# Designing a minibinder against a DUF6894 protein

The target was the DUF6894 domain-containing protein from Brevundimonas goettingensis.

Target sequence: MPRYFFDTQDGRCVRDPEGAELPDAQAAKREGLSILGEILRYQGEEFWKTAHFSVIVTNAAGERIVTLTANAIEDIDDRTIGAPHEPAD

Starting binder sequence: DSGGVLLRKFRVGDVIVRLVKAGDYEILQISHKSEKRLKKWLKYVKEYMPYAKDAVVENGTLKIVYKEPLHRNVAMVIVENLKAL

A model of the two together, with the target as the first chain:
Amino acid sequence: MPRYFFDTQDGRCVRDPEGAELPDAQAAKREGLSILGEILRYQGEEFWKTAHFSVIVTNAAGERIVTLTANAIEDIDDRTIGAPHEPAD
Amino acid sequence: DSGGVLLRKFRVGDVIVRLVKAGDYEILQISHKSEKRLKKWLKYVKEYMPYAKDAVVENGTLKIVYKEPLHRNVAMVIVENLKAL
């Protein structure tokens, strides 16, 4: 099986020294999405320090297969009681 | 053996990290020399990591309980974030 690596980055890079054997690039993309989802779930408060987080999937040759990124854009400050709802553009 | 199977063991700088399967739970175990640091990390986990089912410090180890399997990569990120506190 091919081996794929899952590095993470939010301003600081955490390298994956071991990787995982997966049948193909499609499986590697699914695994990368699973990792991203777990990070957003389990490290949600940390996410807001930069409002972005990436999982970088590479193959054994060091080639990037995909970069999966979550970003947040804060459009309003929702602390005002009674603020009217307006459609997003 | 009464509920714990070691899945992974690795080092992140000055900490030893273990992922242990215990029944339907996965326990992230973080061992460090400084009990002061472990208690600081425990306070952070209890305050800011609501998806951890439970957390405790015992015998030089912070134990964080999850209801679902935890990727090794995710454990590494959690540990790096705690170490940055």

All structures and binding outcomes described here were computed, and none was measured in an experiment.

## Candidate 1: Y44F + V77E

Y44F + V77E ranked far worse than the starting binder, which remained the parent sequence. Binder Y44 had hydrogen-bonded to target E46, while V77, in binder helix 2, had rested against target T8, I39 and F53. The candidate could not be placed reliably on the target. Burying a charge in that largely nonpolar patch was a plausible cause, though the missing hydroxyl may also have mattered.

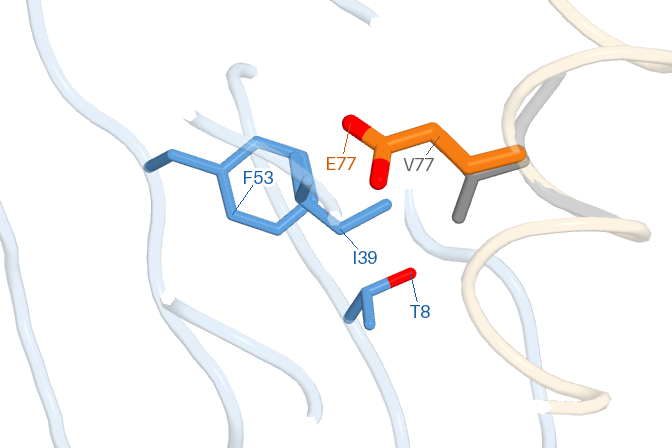
V77E laid onto the parent's pose, with the old side chain gray, the new one orange, and target T8, I39 and F53 blue. Dashes in these pictures mark polar contacts in a single prediction; the text counts only contacts that most of the models share.

## Candidate 2: Y48K + H71K

With Y48K + H71K, predicted binding was stronger. In the binder loop before helix 2, H71 had hydrogen-bonded to target E31 and E38. K71 instead formed a salt bridge with target E31 and kept the packing against S34, I35 and E38. Binder K48 lay against target E45, as the tyrosine had. Both lysines plausibly suited their acidic neighbors, and this candidate became the parent sequence.

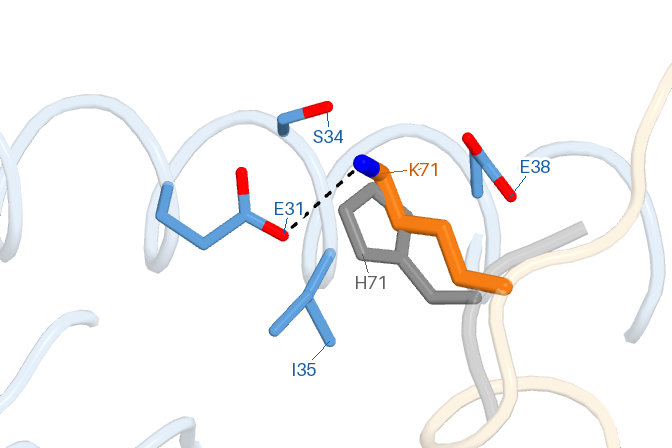
H71K beside target E31, S34, I35 and E38.

## Candidate 3: K71E + N73D

K71E + N73D brought a large predicted loss. Binder K71 had paired with target E31, and binder N73 had hydrogen-bonded to target D16. No dependable binding geometry emerged, but both changes would put an acid beside an acid, suggesting repulsion.

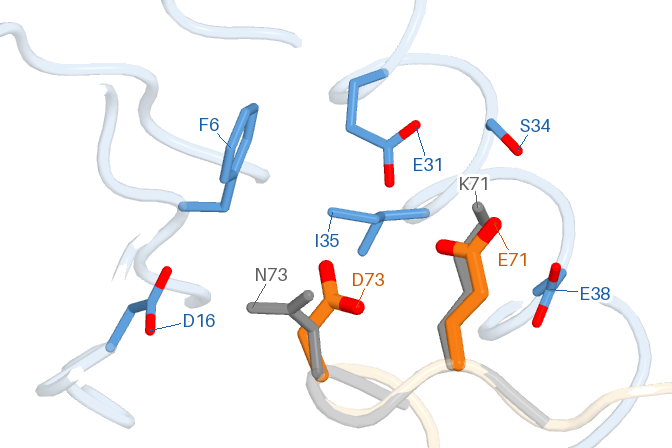
K71E + N73D laid onto the parent's pose, with target F6, D16, E31, S34, I35 and E38.

## Candidate 4: R8V + Y51R

R8V + Y51R scored below the parent sequence. Valine removed the salt bridge from the binder's first strand to target E18. Binder R51 still lay against target R41 and Y42, but brought its positive charge close to that of R41. Either the lost attraction or the new repulsion could have been responsible.

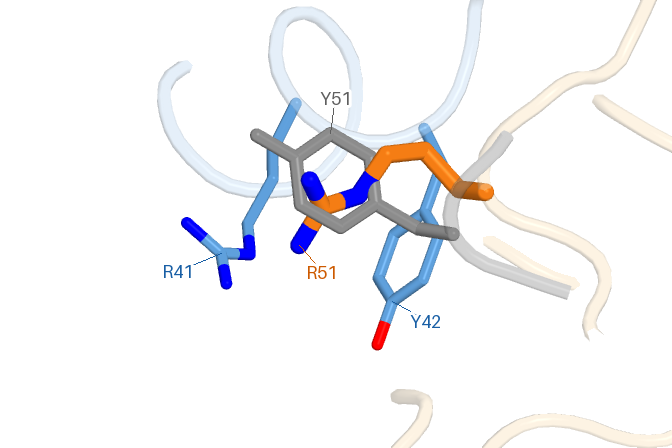
Y51R beside target R41 and Y42.

## Candidate 5: R72Q + L85E

R72Q + L85E was computed to be unfavorable. In binder helix 2, R72 had formed salt bridges with target D16 and E18 and a hydrogen bond to the backbone of G19. The shorter, neutral glutamine only grazed target E18, which probably explained the loss. At the binder's C-terminus, E85 paired with target K49 but also approached the like-charged target E46.

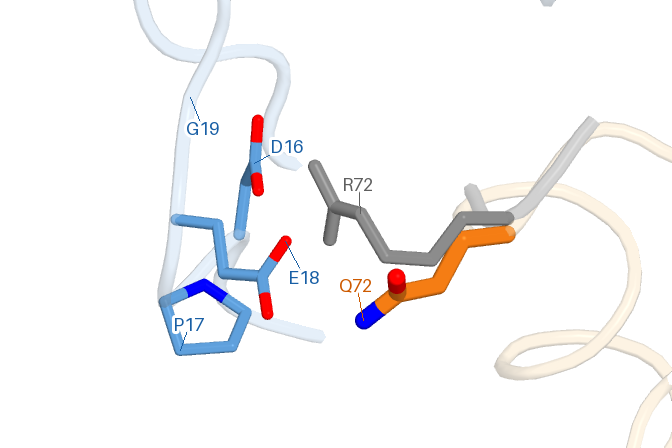
R72Q with target D16, P17, E18 and G19.

## Candidate 6: Y66M + N81Q

Predicted binding was weaker with Y66M + N81Q. M66, in binder strand 5, kept the packing against target Y42. In binder helix 2, Q81 retained the hydrogen bond to target Q43 but lost that to R12, and binder I78 lost contact with target Q43. The longer amide may have fitted this polar site less well.

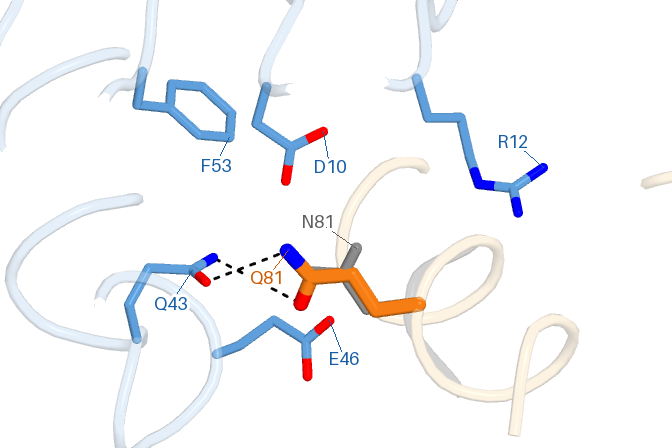
N81Q among target D10, R12, Q43, E46 and F53.

## Candidate 7: Y51D + I78H

Y51D + I78H ranked worse. Despite its complementary charge, binder D51 formed no salt bridge with target R41 and gave up the tyrosine's packing there. Binder H78 contacted target Y42 instead of Q43, while neighboring binder V77 lost contact with target I39. Poorer nonpolar packing was a reasonable explanation.

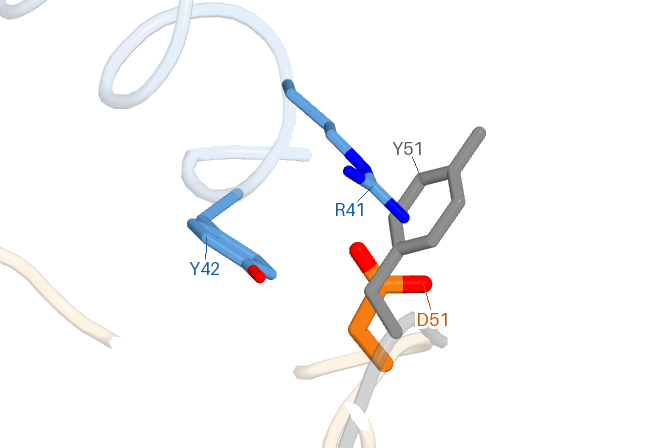
Y51D beside target R41 and Y42.

## Candidate 8: Y51I + E80D

Y51I + E80D scored about level with the parent sequence, which was retained. Binder I51 preserved the packing against target R41 and Y42, and binder D80 added a salt bridge to target R12 while staying against V14. Losses elsewhere, including the hydrogen bond from binder E68 to target Y42, may have offset the new contacts.

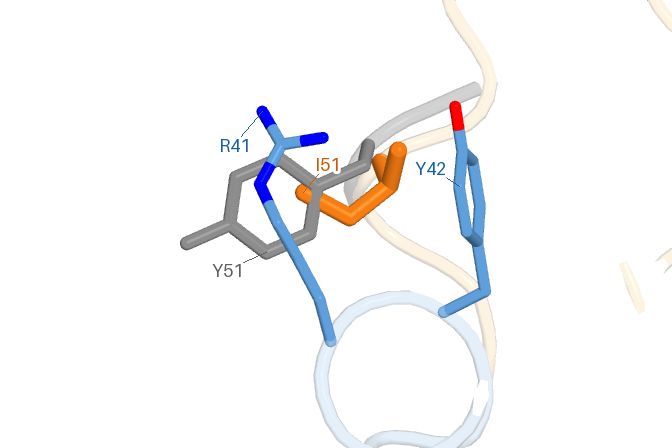
Y51I beside target R41 and Y42.

## Candidate 9: K71F + R72N

K71F + R72N scored far below the parent sequence. Binder F71 still covered target S34, I35 and E38 but could not form a salt bridge with E31. Binder N72 lost the arginine's network, keeping only marginal contact with target E18. Packing apparently could not make up for removing adjacent positive charges from this acidic surface.

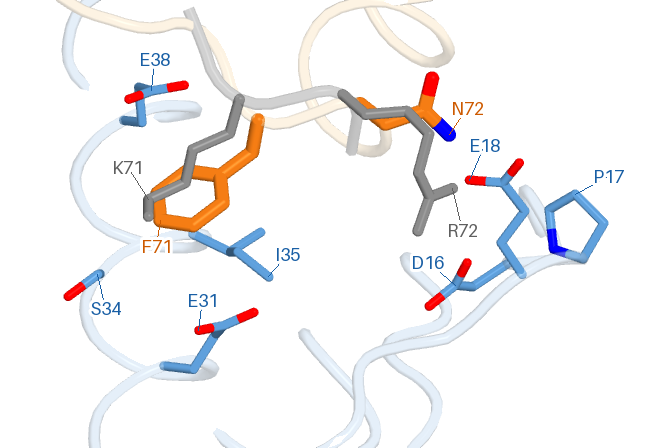
K71F + R72N with target D16, P17, E18, E31, S34, I35 and E38.

## Candidate 10: E68D + L70F

E68D + L70F gave a predicted loss. In the binder loop, E68 had made a salt bridge to target R41 and a hydrogen bond to Y42. Aspartate made neither, presumably because it was a methylene too short. Binder F70, although larger than leucine, also lost most of the contact with target Y42.

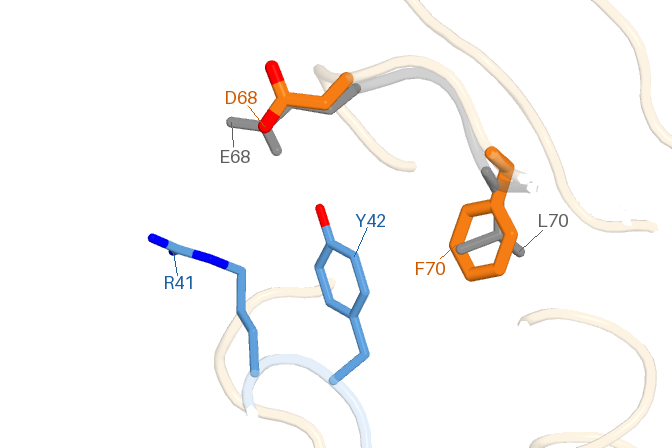
E68D + L70F beside target R41 and Y42.

## Candidate 11: M76R + I78M

M76R + I78M gave a predicted gain. In binder helix 2, R76 kept the methionine's packing against target V14 and P17, while M78 reached target Y42 as well as Q43. The flexible methionine may have fitted better, or the arginine may have complemented the acidic target loop nearby, although it formed no salt bridge. Both changes were carried forward in the new parent sequence.

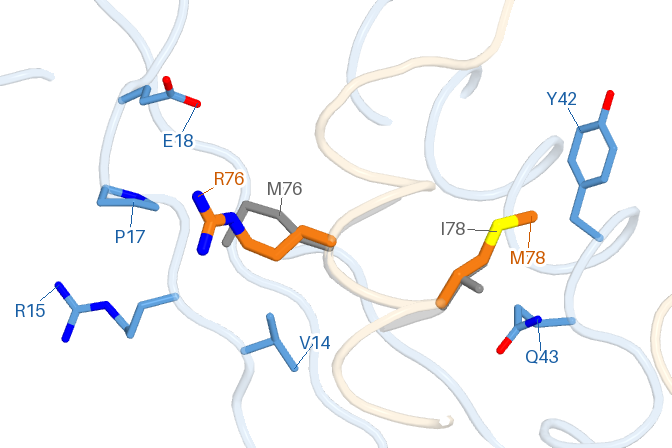
M76R + I78M with target V14, R15, P17, E18, Y42 and Q43.

## Candidate 12: Y51G + Y66H

Y51G + Y66H ranked worse than the new parent sequence. Lacking a side chain, binder G51 lost the packing against target R41 and Y42. Binder H66 still touched target Y42, but binder E68 no longer hydrogen-bonded to it. Thinner coverage of this part of the target helix probably contributed.

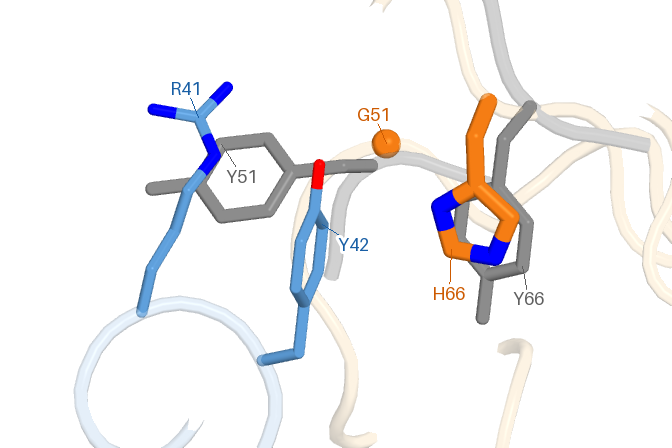
Y51G + Y66H beside target R41 and Y42.

## Candidate 13: E35P + N73I

E35P + N73I left predicted binding essentially unchanged and was not adopted. Position 35, in binder helix 1, had no lasting target contact with either side chain. Binder I73 lay against target I35, as the asparagine had, and also touched target D16, suggesting room for a nonpolar residue.

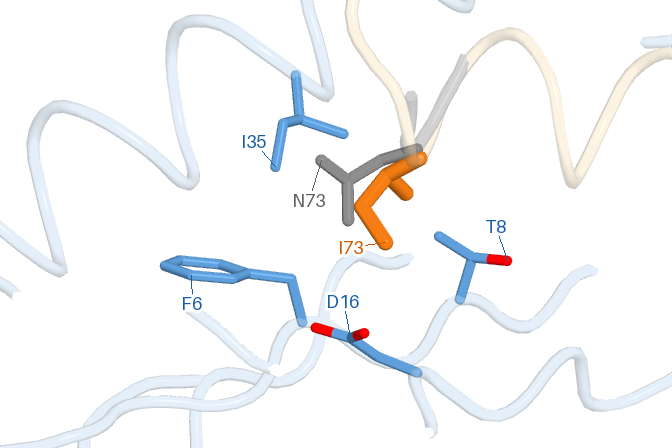
N73I among target F6, T8, D16 and I35.

## Candidate 14: Y51I + R76L

Y51I + R76L was computed to be unfavorable. Binder I51 again preserved contact with target R41 and Y42, whereas binder L76 reached target V14 but no longer P17. Because Y51I had been tolerated in candidate 8, the shorter, uncharged leucine was the likelier cause, though neither change was tested alone.

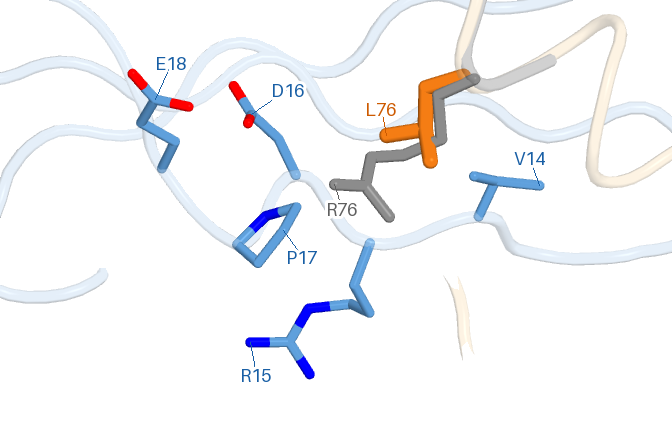
R76L with target V14, R15, D16, P17 and E18.

## Candidate 15: M49R + M78W

Predicted binding was far weaker with M49R + M78W. Binder R49, in a loop, gained a salt bridge to target E46, and binder W78 added packing against target I39. However, binder N81 lost its contacts with target Q43 and E46, and binder K48 its packing against target E45. The bulky new side chains may have displaced more valuable interactions than they supplied.

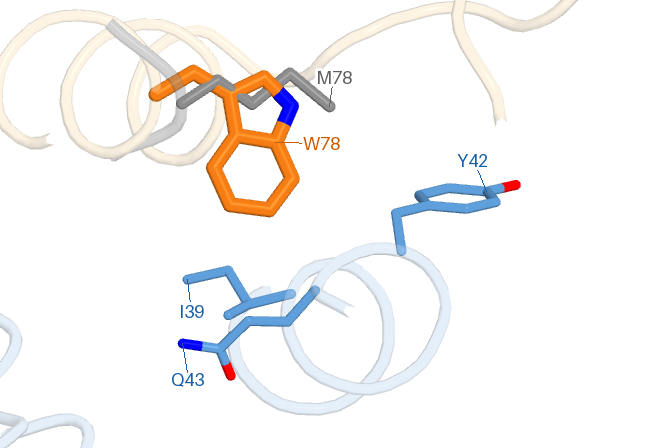
M78W beside target I39, Y42 and Q43.

## Candidate 16: K48N + R72W

K48N + R72W ranked far worse. In this parent sequence, binder K48 formed a salt bridge with target E45, which asparagine scarcely reached. Binder W72 lay against target P17 and E18 without the arginine's salt bridges or hydrogen bond. An aromatic surface appeared to be a poor substitute for charge pairing.

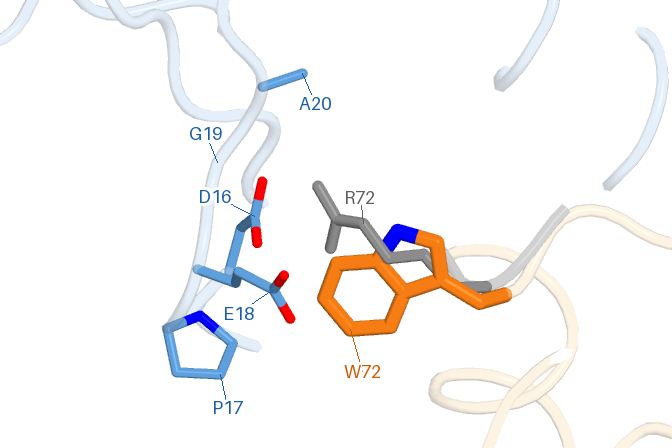
R72W with target D16, P17, E18, G19 and A20.

## Candidate 17: P69E + R72M

P69E + R72M produced a large predicted loss. Binder position 69 only skimmed the target before and after. Binder M72 kept the packing against target E18 but none of the polar contacts, suggesting that a long side chain was insufficient without arginine's charged tip. Replacing the loop proline with an acid near target E38 may have added to the cost.

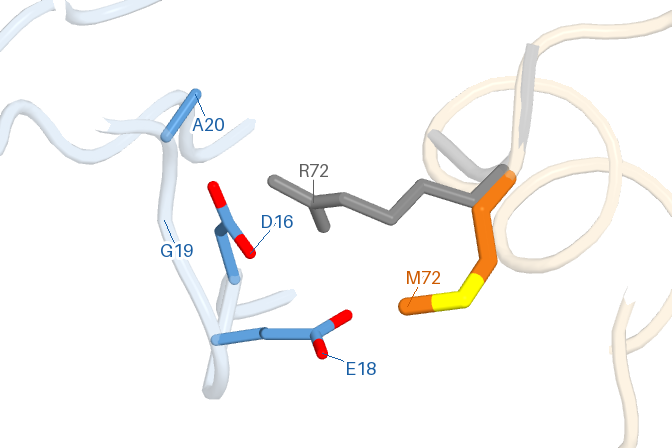
R72M with target D16, E18, G19 and A20.

## Candidate 18: K71R + N81D

K71R + N81D ranked about the same as the parent sequence and was not kept. Binder R71 formed salt bridges with target E38 as well as E31. Binder D81 paired with target R12, but lost the hydrogen bond to Q43 and sat near the target's acidic D10 and E46. These effects may have cancelled.

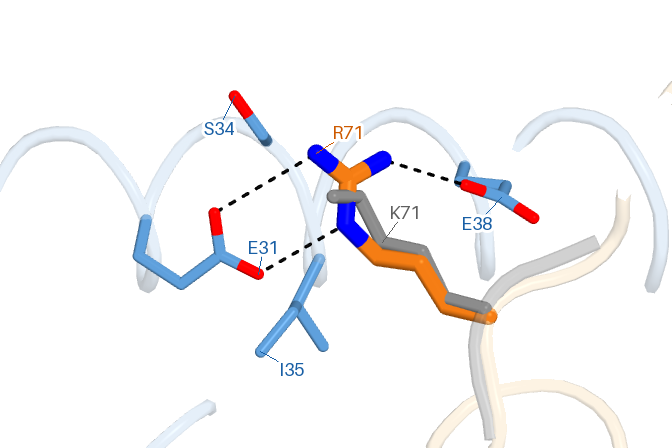
K71R beside target E31, S34, I35 and E38.

## The resulting design

Candidate 11 was the best overall, ranking better than the starting binder and carrying Y48K + H71K + M76R + I78M.

Final binder sequence: DSGGVLLRKFRVGDVIVRLVKAGDYEILQISHKSEKRLKKWLKYVKEKMPYAKDAVVENGTLKIVYKEPLKRNVARVMVENLKAL

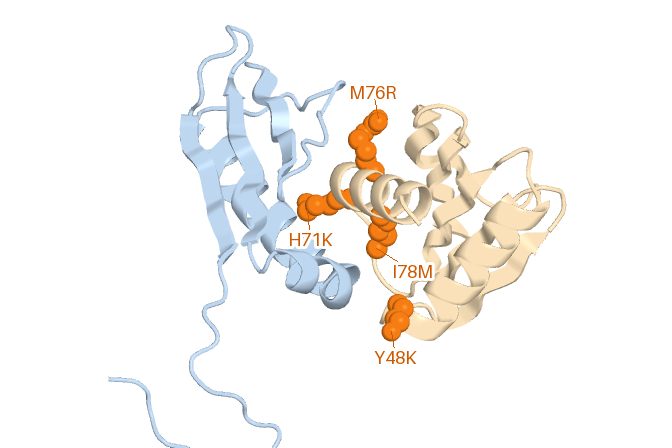
The final complex, with the target pale blue, the binder pale orange, and side chains that differ from the start as orange spheres.

## What the predictions favored

Because changes came in pairs, preferences at single positions remained inferences. The most consistent was for positive charge facing the target's acids. Every candidate that replaced binder R72, the partner of target D16 and E18, ranked worse or far worse. The predictions also favored lysine, or possibly arginine, at binder position 71 opposite target E31, and lysine at position 48 opposite target E45.

Along binder helix 2, they favored nonpolar V77 against target T8 and I39, flexible M78 against target Y42 and Q43, and long R76 across target V14 and P17. The short amide of binder N81 suited the space between target R12 and Q43. Around target R41 and Y42, the preferred binder residues were Y51, Y66, L70 and E68, whose acid was long enough to reach both.

The predictions argued against acids at binder positions 71, 73 and 77, neutral residues at 72, shortened side chains such as glycine at 51 or aspartate at 68, and tryptophan's bulk at 78.